# Fitting an antibody Fv to a YdhG-like domain

The site on this YdhG-like domain-containing protein posed a problem of mixed chemistry. Its helices and loops placed leucine, proline, alanine and aromatic rings beside glutamate, arginine and exposed backbone. A binder had to cover the nonpolar surface while supplying partners for the polar groups that it shielded from water.

Target sequence: MEYKVSSYIESLPEVESALAAELRSLICTAMPQVQEKFSFKIPFYHYHGMFCYINYLRKTGGIEVCFCRGKDLLLAYPQLQQNGRNMVAGISLFEMKDIQRKSVSEVLHAAAAWQVEAWQQKRSFLRNKHS

Starting Fv: VH: DVQLQESGPSLVKPSQTLSLTCSVTGDSISYYYWSWIRKFPGNRLEYMGYVNSNGGTYYNPSLKSRISITRDTSKNQYYLDLNSVTTEDTATYYCANIYNGYWGQGTLVTVSA VL: DIVLTQSPATLSVTPGNSVSLSCRASQSVINILHWYQQKSHESPRLLIKYANILESGIPSRFSGSGSGTDFTLSINSVETEDFGMYFCQQSFSLPATFGGGTKLEIK

This is the structural model for those sequences.
């Protein structure tokens, strides 16, 4: 685990720190091979490319888990919100019970599965283009 | 613990609208996304659609414009309306949240003249 | 729509024996495949999520395996309470779809 991520999480207000720590645990458990980085001054996760990140919502409070391919999941997983972003969609969490209410684990597994499928499609496309 | 209970008529005549209610207890429906699923005679299950936390909907294309899913957060209920029913709509109807694994007990609706 | 084909349609077994139930998807669902049990006049009961993750409260004699298009639910040493219908379900793509079911009955 990246120590800059641990320091970032510990620096958050109490509720947000607990939310971010739980999200970190869920991400790493769902994808044991995920690469945890500290990028753009936030926890950033790579799994077959840029996958998701954890963001503190300074204006409203709370934590958002954001999926880099979230646009592709909006219909099947309506808890995701773009909020004006093009490709990114996220889930805003304000208390620990929201993790269960918004089925964060289900979205996380679906996003990870889609990430693999999208990566495989890119590989298949590139292979066909060169053949 | 979140619990779901379907209610509504058990018999509907062809060409009428089938209307069902799902009553939810244990938490506010405004925090969740809610589905209707039906099971036909012969055990075939069909996902009908959902209503999300802001009132947006998804409907299975197989039901075209016959389906409407709505909610009333003040009553903690959400609803199914299925228009222009035929005998082929005879099924056990479930309210559900498949993301969390929540299911009602189911209610059998028979469409018969 | 992603079609899930379950086999066999009916499986007769003596309690104490082990069984495996098959679910095949018409296209890859990766691991977004779930297993339900449904007994007569009851709601579906979630057994297994994401192909192989046992739901809390489900006996360890249940297990799941597979990925992509081919999935298996296994019951080690079937008990009398296990008889009923078993469905696979995918939530990878909308609409969510269900298999036709396997009826597990006493031999």
């Amino acid at each position: 685990m990246e120590y800059k991520v641990s320091s970032y999480i510990e620096s958050l207000p109490e509720v947000e720190s607990a939310l971010a720590a739980e999200l970190r645990s869920l991400i790493c458990t769902a994808m044991p091979q995920v690469q945890e980085k500290f990028s753009f001054k936030i926890p950033f996760y790579h799994y077959h490319g840029m996958f998701c990140y954890i963001n503190y919502l300074r204006k409203t409070g709370g934590i958002e888990v954001c999926f880099c391919r979230g646009k592709d999941l909006l219909l099947a997983y309506p808890q995701l919100q773009q909020n004006g972003r093009n490709m990114v969609a996220g889930i805003s969490l304000f208390e620990m019970k929201d993790i269960q209410r918004k089925s964060v684990s289900e979205v996380l597994h679906a996003a990870a599965a889609w990430q693999v499928e999208a990566w495989q499609q890119k590989r298949s496309f590139l292979r066909n283009k060169h053949s | 613990d979140v619990q779901l209970q379907e209610s509504g008529p058990s018999l509907v005549k062809p060409s009428q609208t089938l209307s069902l209610t799902c009553s939810v207890t244990g938490d506010s429906i405004s925090y969740y996304y809610w589905s209707w699923i039906r099971k036909f005679p012969g055990n075939r299950l069909e996902y009908m659609g959902y209503v999300n936390s802001n009132g947006g909907t998804y409907y299975n294309p197989s039901l075209k414009s016959r389906i409407s899913i709505t909610r009333d957060t003040s009553k903690n209920q959400y609803y199914l309306d299925l228009n222009s029913v035929t005998t082929e709509d005879t099924a056990t109807y479930y309210c559900a949240n498949i993301y969390n694994g929540y299911w009602g007990q189911g209610t059998l609706v028979t469409v018969s003249a | 729509d992603i079609v899930l084909t379950q086999s066999p349609a009916t499986l007769s077994v003596t309690p104490g024996n082990s069984v495996s139930l098959s679910c095949r998807a018409s296209q890859s669902v990766i691991n977004i495949l779930h297993w339900y049990q449904q007994k007569s006049h009851e709601s579906p009961r979630l057994l297994i999520k994401y192909a192989n993750i046992l739901e809390s409260g489900i006996p360890s004699r249940f297990s799941g395996s597979g990925s992509g298009t081919d999935f298996t639910l296994s019951i080690n040493s079937v008990e009398t309470e296990d008889f009923g219908m078993y469905f696979c379900q995918q939530s990878f793509s909308l609409p969510a779809t269900f298999g036709g079911g396997t009826k597990l009955e006493i031999k």

All structures and binding outcomes described here were computed rather than measured. Residues are numbered sequentially along each chain, not by an antibody scheme; those marked heavy or light belong to the binder, and all others to the target. Each variant was built from, and compared with, the parent sequence, meaning the best design up to that point.

## Heavy Y31F

The first change was heavy Y31F, and predicted binding held. In CDR-H1, both tyrosine and phenylalanine lay against target Arg101, suggesting that the hydroxyl added little to the ring's contact. The parent sequence kept its tyrosine.

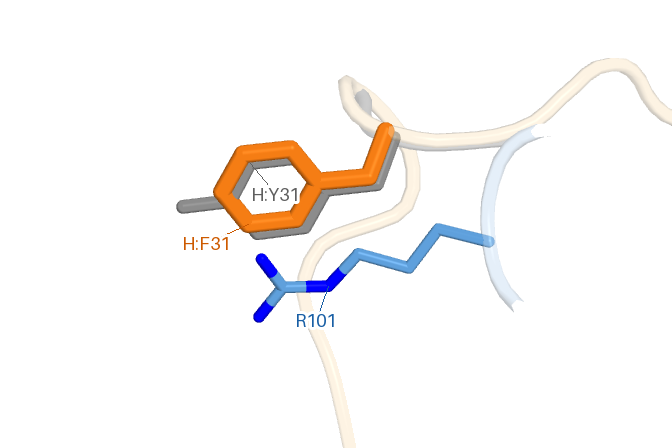
Heavy Y31F beside target Arg101, with the old side chain in gray, the new one in orange and the target in blue. Throughout, dashed lines are the polar contacts of just the one model drawn; the text follows the consensus of the predictions, so the two can differ.

## Heavy Y33I and Y50G

Two changes were made together, heavy Y33I and Y50G, and the predicted outcome was a steep decline. Heavy Tyr33 in CDR-H1 had covered target Pro78 and Gln79, while heavy Tyr50 in CDR-H2 had touched Leu75 and Pro78 and hydrogen-bonded to the Leu75 backbone. The variant could not be placed reliably and was dropped. Removing both rings may have left this target segment unsupported.

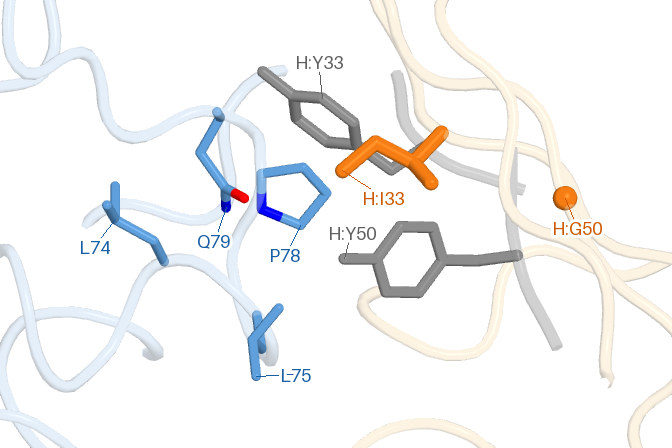
Heavy Y33I and Y50G with target Leu74, Leu75, Pro78 and Gln79.

## Light I30V

With light I30V, predicted affinity rose above that of the parent sequence. Isoleucine in CDR-L1 had reached both Ala113 and Glu117 on a target helix, whereas valine rested on Ala113 alone. Being one carbon smaller, it perhaps kept the nonpolar contact without crowding a carboxylate that prefers water. The change was carried forward.

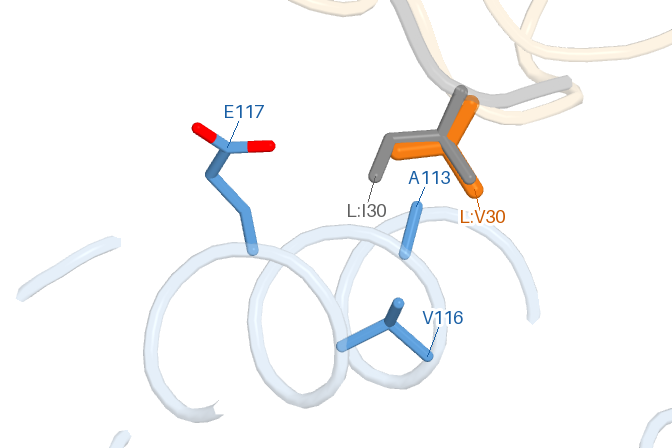
Light I30V with target Ala113, Val116 and Glu117.

## Heavy Y32R, light S28Y and light S91G

This variant combined heavy Y32R with light S28Y and S91G, and modelled binding worsened greatly. Heavy Tyr32 had leaned on target Arg101, light Ser28 had grazed Glu117, and the backbone of light Ser91 had hydrogen-bonded to Tyr77. No dependable complex emerged, and the changes were discarded. Repulsion between the new arginine and Arg101 was plausible but was not isolated.

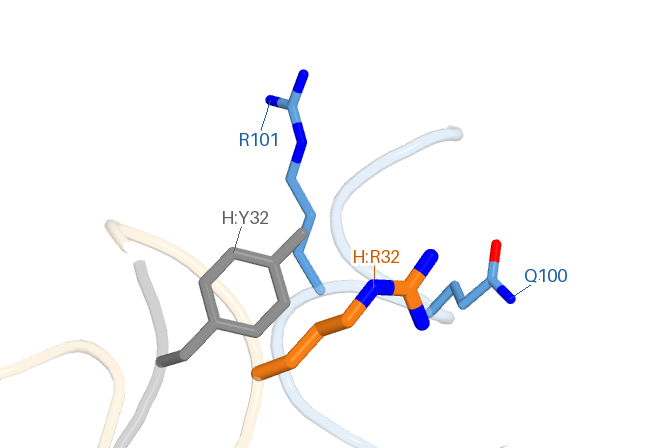
Heavy Y32R with target Gln100 and Arg101.

## Heavy Y33L, heavy Y50F and light L94A

The binder received heavy Y33L, heavy Y50F and light L94A, and the computed result was an improvement. In the parent sequence, heavy Tyr33 and Tyr50 had hydrogen-bonded to the target backbone at Ala76 and Leu75, respectively. Their replacements gave up those bonds but stayed against Pro78, and light Ala94 in CDR-L3 still reached Leu75 and Ala76.

Elsewhere, heavy Asn52 gained a hydrogen bond to the Pro78 backbone and light Ser91 gained one to Tyr77, while some contacts with target Ser103 and Glu106 lapsed. Smaller side chains may have let the loops settle differently, though no single change could take the credit. All three entered the parent sequence.

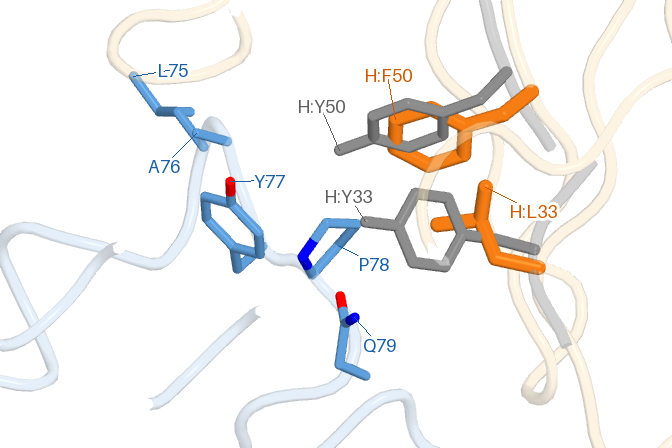
Heavy Y33L and Y50F with the target segment from Leu75 to Gln79.

## Heavy Y31R, heavy N52D and light N31R

With heavy Y31R, heavy N52D and light N31R, expected affinity fell sharply. Heavy Arg31 formed a salt bridge with target Glu95, but brought a positive charge against Arg101, where the tyrosine had lain. Heavy Asp52 lacked the amide donor of asparagine and lost the bond to the Pro78 backbone. Light residue 31 stayed peripheral, trading a glancing contact with Ala113 for others with Ala30 and His109. The new salt bridge apparently could not offset the costs, and the variant was set aside.

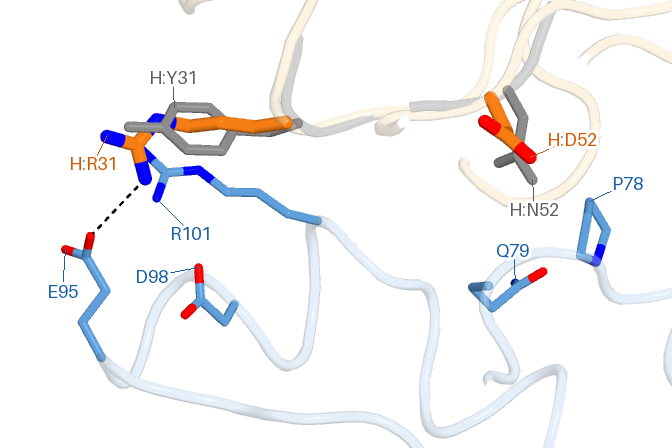
Heavy Y31R and N52D with target Pro78, Glu95 and Arg101.

## Heavy Y31I, heavy Y102I and light Y50M

Next came heavy Y31I, heavy Y102I and light Y50M, and predicted binding became much worse. Heavy Ile31 still met target Arg101, but heavy Ile102 lost the tyrosine's hydrogen bond to Gln100. In CDR-L2, light Met50 lay along Ser105, Glu106 and His109 without the hydroxyl that had bonded to Glu106. These polar losses may have mattered, even though light Ser91 picked up a bond to Glu106. The parent sequence was retained.

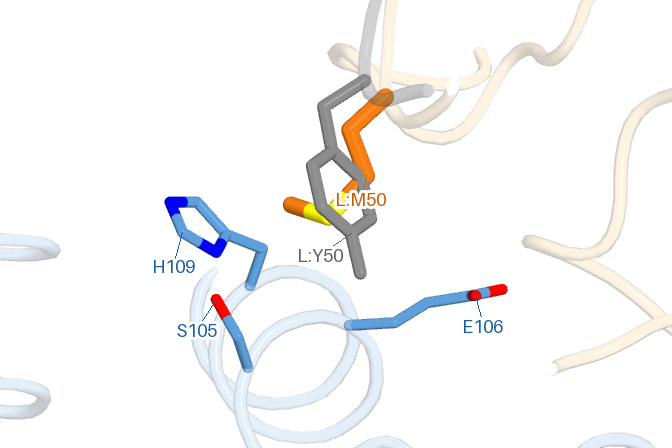
Light Y50M with target Ser105, Glu106 and His109, the old binder superimposed on the new pose.

## Light I53E

A single change, light I53E, produced a large decline in predicted binding. The CDR-L2 isoleucine had made no lasting contact, whereas glutamate hydrogen-bonded to target His109. However, the Fv shifted: heavy Leu33 and Phe50 came off Pro78, and heavy Asn52 lost its bond to that residue's backbone. New contacts, including heavy Asn54 on Pro78, seemed poor compensation, so the change was rejected. A hydrogen bond gained locally has to be weighed against its effect on the whole interface.

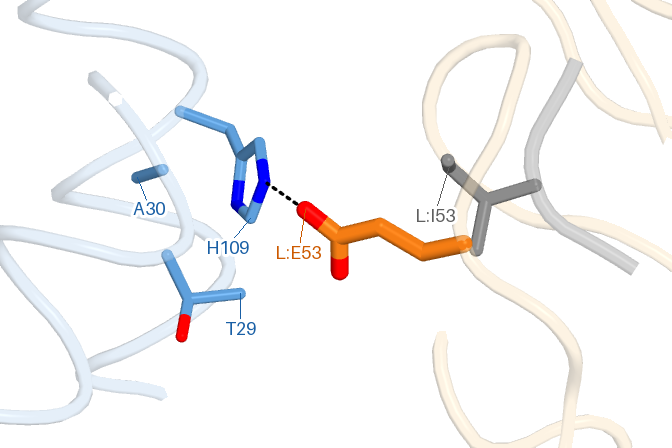
Light I53E with target Thr29, Ala30 and His109.

## Heavy Y31W, heavy Y32D and light F92I

For heavy Y31W, heavy Y32D and light F92I, modelled affinity was far below that of the parent sequence. Both heavy tyrosines had rested on target Arg101. Light Phe92 in CDR-L3 had spanned Ala113, Trp114 and Glu117, with its backbone bonded to Trp114. The variant had no trustworthy binding geometry and was not kept. Losing flat aromatic surfaces in two regions was a possible cause.

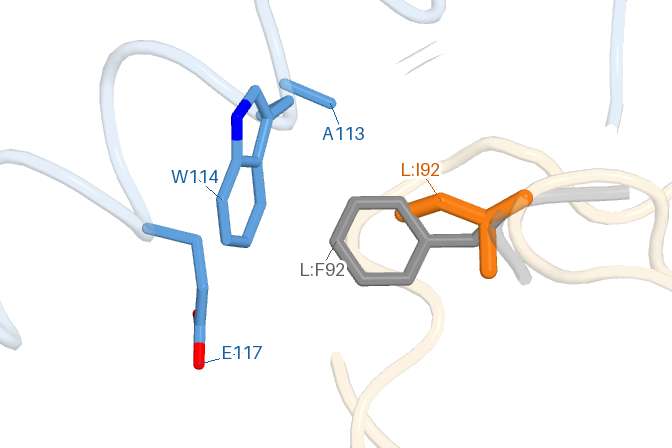
Light F92I with target Ala113, Trp114 and Glu117.

## Heavy G26A and N52W

Here the changes were heavy G26A and N52W, and computed binding worsened. Heavy residue 26 had no stable target contact in either form. Heavy Trp52 covered Pro78 and Gln79 but lost the asparagine's hydrogen bond to the target backbone, and light Ser91 lost a bond to Tyr77. Extra packing appeared not to replace these polar contacts, and neither change was kept.

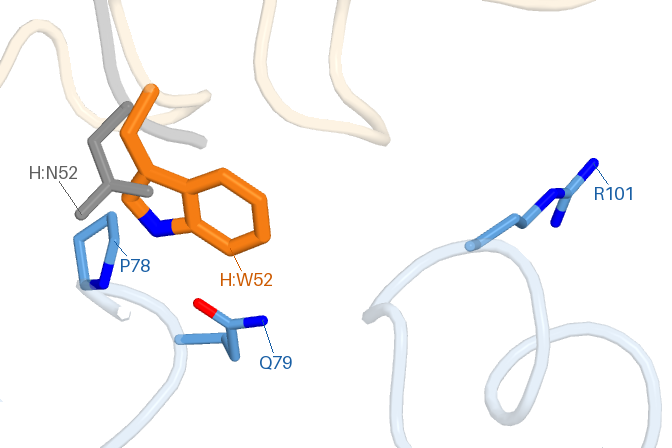
Heavy N52W with target Pro78, Gln79 and Arg101.

## Heavy L33T

Heavy L33T was introduced, with essentially no effect on predicted binding. Threonine touched target Pro78 as leucine had. Heavy Asn100 regained a hydrogen bond to Ser103 while heavy Asn52 lost its bond to Pro78, perhaps an even trade. Leucine remained in the parent sequence.

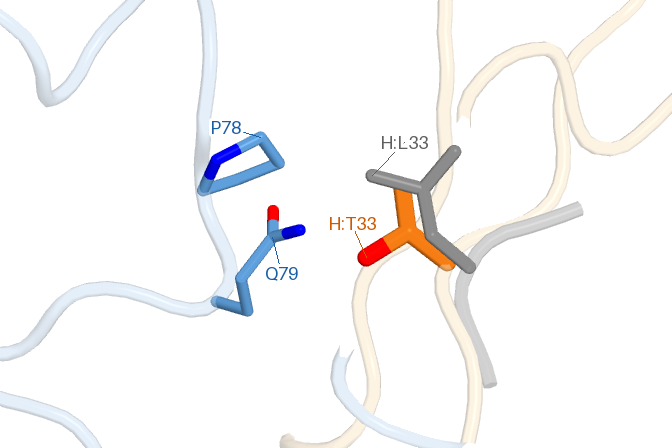
Heavy L33T with target Pro78 and Gln79.

## Heavy Y31H, heavy Y32G and light K49F

With heavy Y31H, heavy Y32G and light K49F, expected affinity was greatly lowered. The heavy tyrosines had contacted target Arg101, and light Lys49, a framework residue, had formed a salt bridge with Glu106. Glycine offers no side chain and phenylalanine no charge, so both regions may have suffered, but the complex was too uncertain to show this. The variant was abandoned.

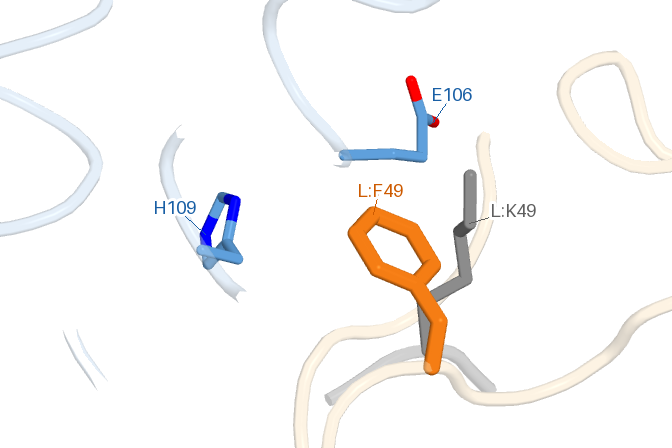
Light K49F with target Glu106 and His109, the variant superimposed on the earlier design's pose.

## Heavy L33V and F50Y

This variant paired heavy L33V with heavy F50Y, and predicted binding improved. Valine touched target Gln79 as well as Pro78, and the restored tyrosine again donated a hydrogen bond to the Leu75 backbone while staying against Pro78. Heavy Ser53 and Asn100 gained bonds to target Lys102 and Ser103, respectively. A compact side chain beside a hydrogen-bonding ring seemed to suit this segment, although their contributions were not separated. Both changes were carried forward.

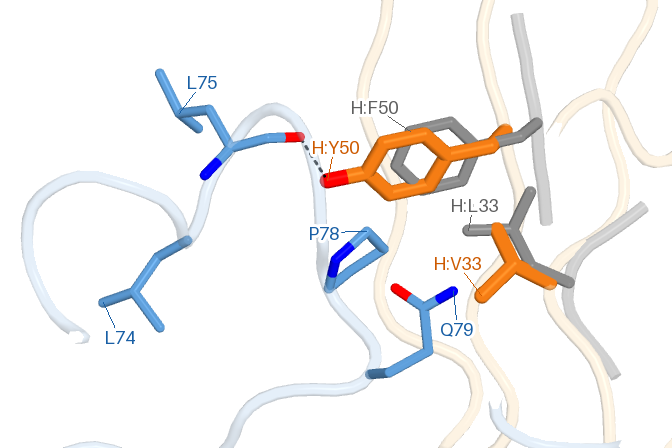
Heavy L33V and F50Y with target Leu74, Leu75, Pro78 and Gln79.

## Heavy N54E and Y102K

Heavy N54E and Y102K were made together, and the modelled outcome was about the same. Heavy residue 54 only brushed target Gln81, before and after. Heavy Lys102 lost the tyrosine's bond to Gln100, and heavy Asn52 and Asn100 also lost hydrogen bonds, while light Val30 gained contact with Val116. The contacts did not explain why these losses cost so little. The parent sequence stood.

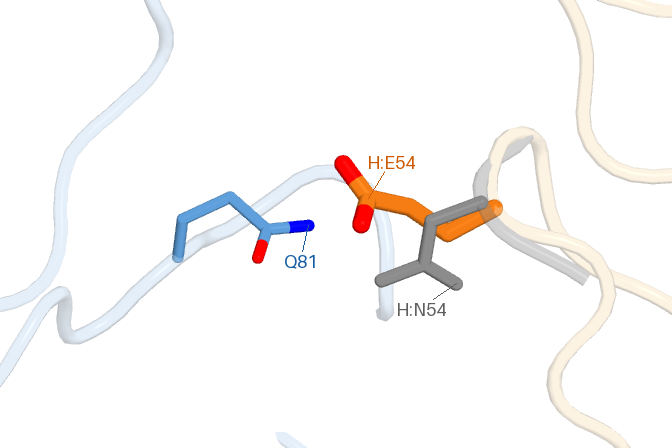
Heavy N54E with target Gln81.

## Heavy V33Y and N100K

For heavy V33Y with heavy N100K, predicted affinity dropped steeply. Heavy Val33 had contacted target Pro78 and Gln79, and heavy Asn100 in CDR-H3 had bonded to Ser103 and the Gln100 backbone. No credible placement was found, and the pair was discarded. Because the starting design had accommodated heavy Tyr33, the long, charged lysine was the likelier suspect, though it was never tested alone.

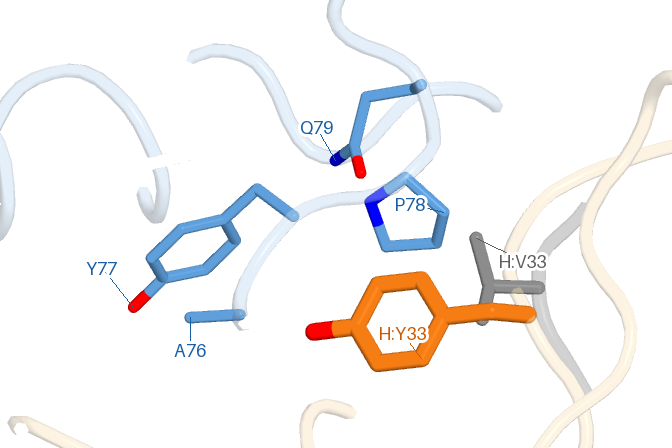
Heavy V33Y with target Ala76, Tyr77, Pro78 and Gln79.

## Heavy Y32I, heavy Y99H and light V30E

The changes here were heavy Y32I, heavy Y99H and light V30E, and computed binding worsened severely. Heavy Tyr32 had met target Arg101, and light Val30 had met Ala113. Heavy Tyr99 in CDR-H3 had bonded to the Ala76 backbone while lying against Tyr77 and Ser103. Histidine may have been too short for that bond, and glutamate ill suited to a nonpolar contact near Glu117, but there was no reliable structure to confirm either idea. None was adopted.

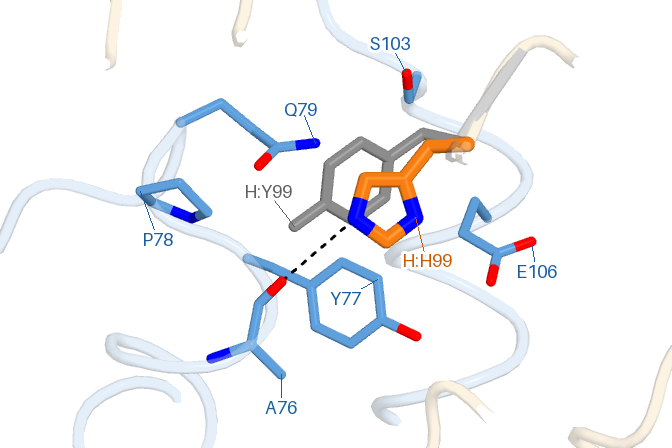
Heavy Y99H with target Ala76, Tyr77, Ser103 and Glu106.

## The resulting design

The best design came from the heavy L33V and F50Y variant, and its predicted binding was far better than that of the starting Fv. Its net changes were heavy Y33V, light I30V and light L94A, since heavy position 50 had returned to tyrosine.

Final Fv: VH: DVQLQESGPSLVKPSQTLSLTCSVTGDSISYYVWSWIRKFPGNRLEYMGYVNSNGGTYYNPSLKSRISITRDTSKNQYYLDLNSVTTEDTATYYCANIYNGYWGQGTLVTVSA VL: DIVLTQSPATLSVTPGNSVSLSCRASQSVVNILHWYQQKSHESPRLLIKYANILESGIPSRFSGSGSGTDFTLSINSVETEDFGMYFCQQSFSAPATFGGGTKLEIK

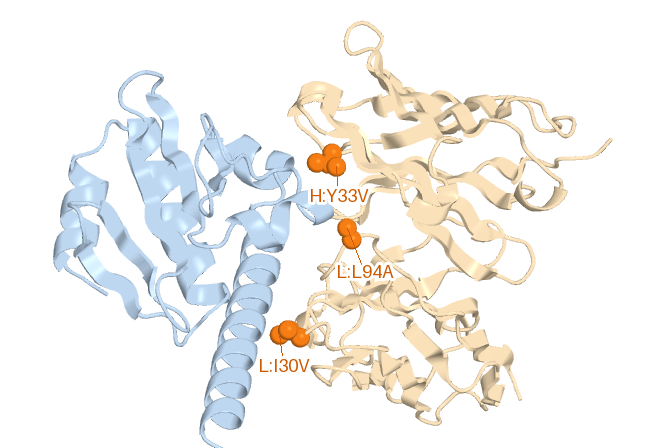
The whole final complex, with the target in pale blue, the binder in pale orange and the side chains that differ from the start as orange spheres.

## What this target asked of a binder

Around target Leu75 to Gln79, the predictions favored a compact side chain such as valine at heavy 33, together with donors for the exposed backbone: heavy Tyr50, Asn52 and Tyr99. Small nonpolar residues sufficed at light 94 and, facing Ala113, at light 30, where valine gave the only improvement traced to a single change.

Near target Arg101, the favored designs kept the salt bridge from heavy Asp27 and aromatic rings at heavy 31 and 32. Phenylalanine served as well as tyrosine at heavy 31, whereas every variant lacking heavy Tyr32 fared far worse, always alongside other changes. The best design also retained heavy Asn100 beside Ser103, light Lys49 and Tyr50 as partners for Glu106, light Ser91 at Tyr77, and light Ile32 and Phe92 over the helix around Ala113.

The predictions disfavored glutamate at light 53, as well as combinations that put new charges at heavy 31, 32 or 100, removed the heavy 50 ring, replaced heavy Asn52 or took a polar partner from Glu106. Overall, they favored trimming bulky side chains while preserving the aromatic and hydrogen-bonding residues around them.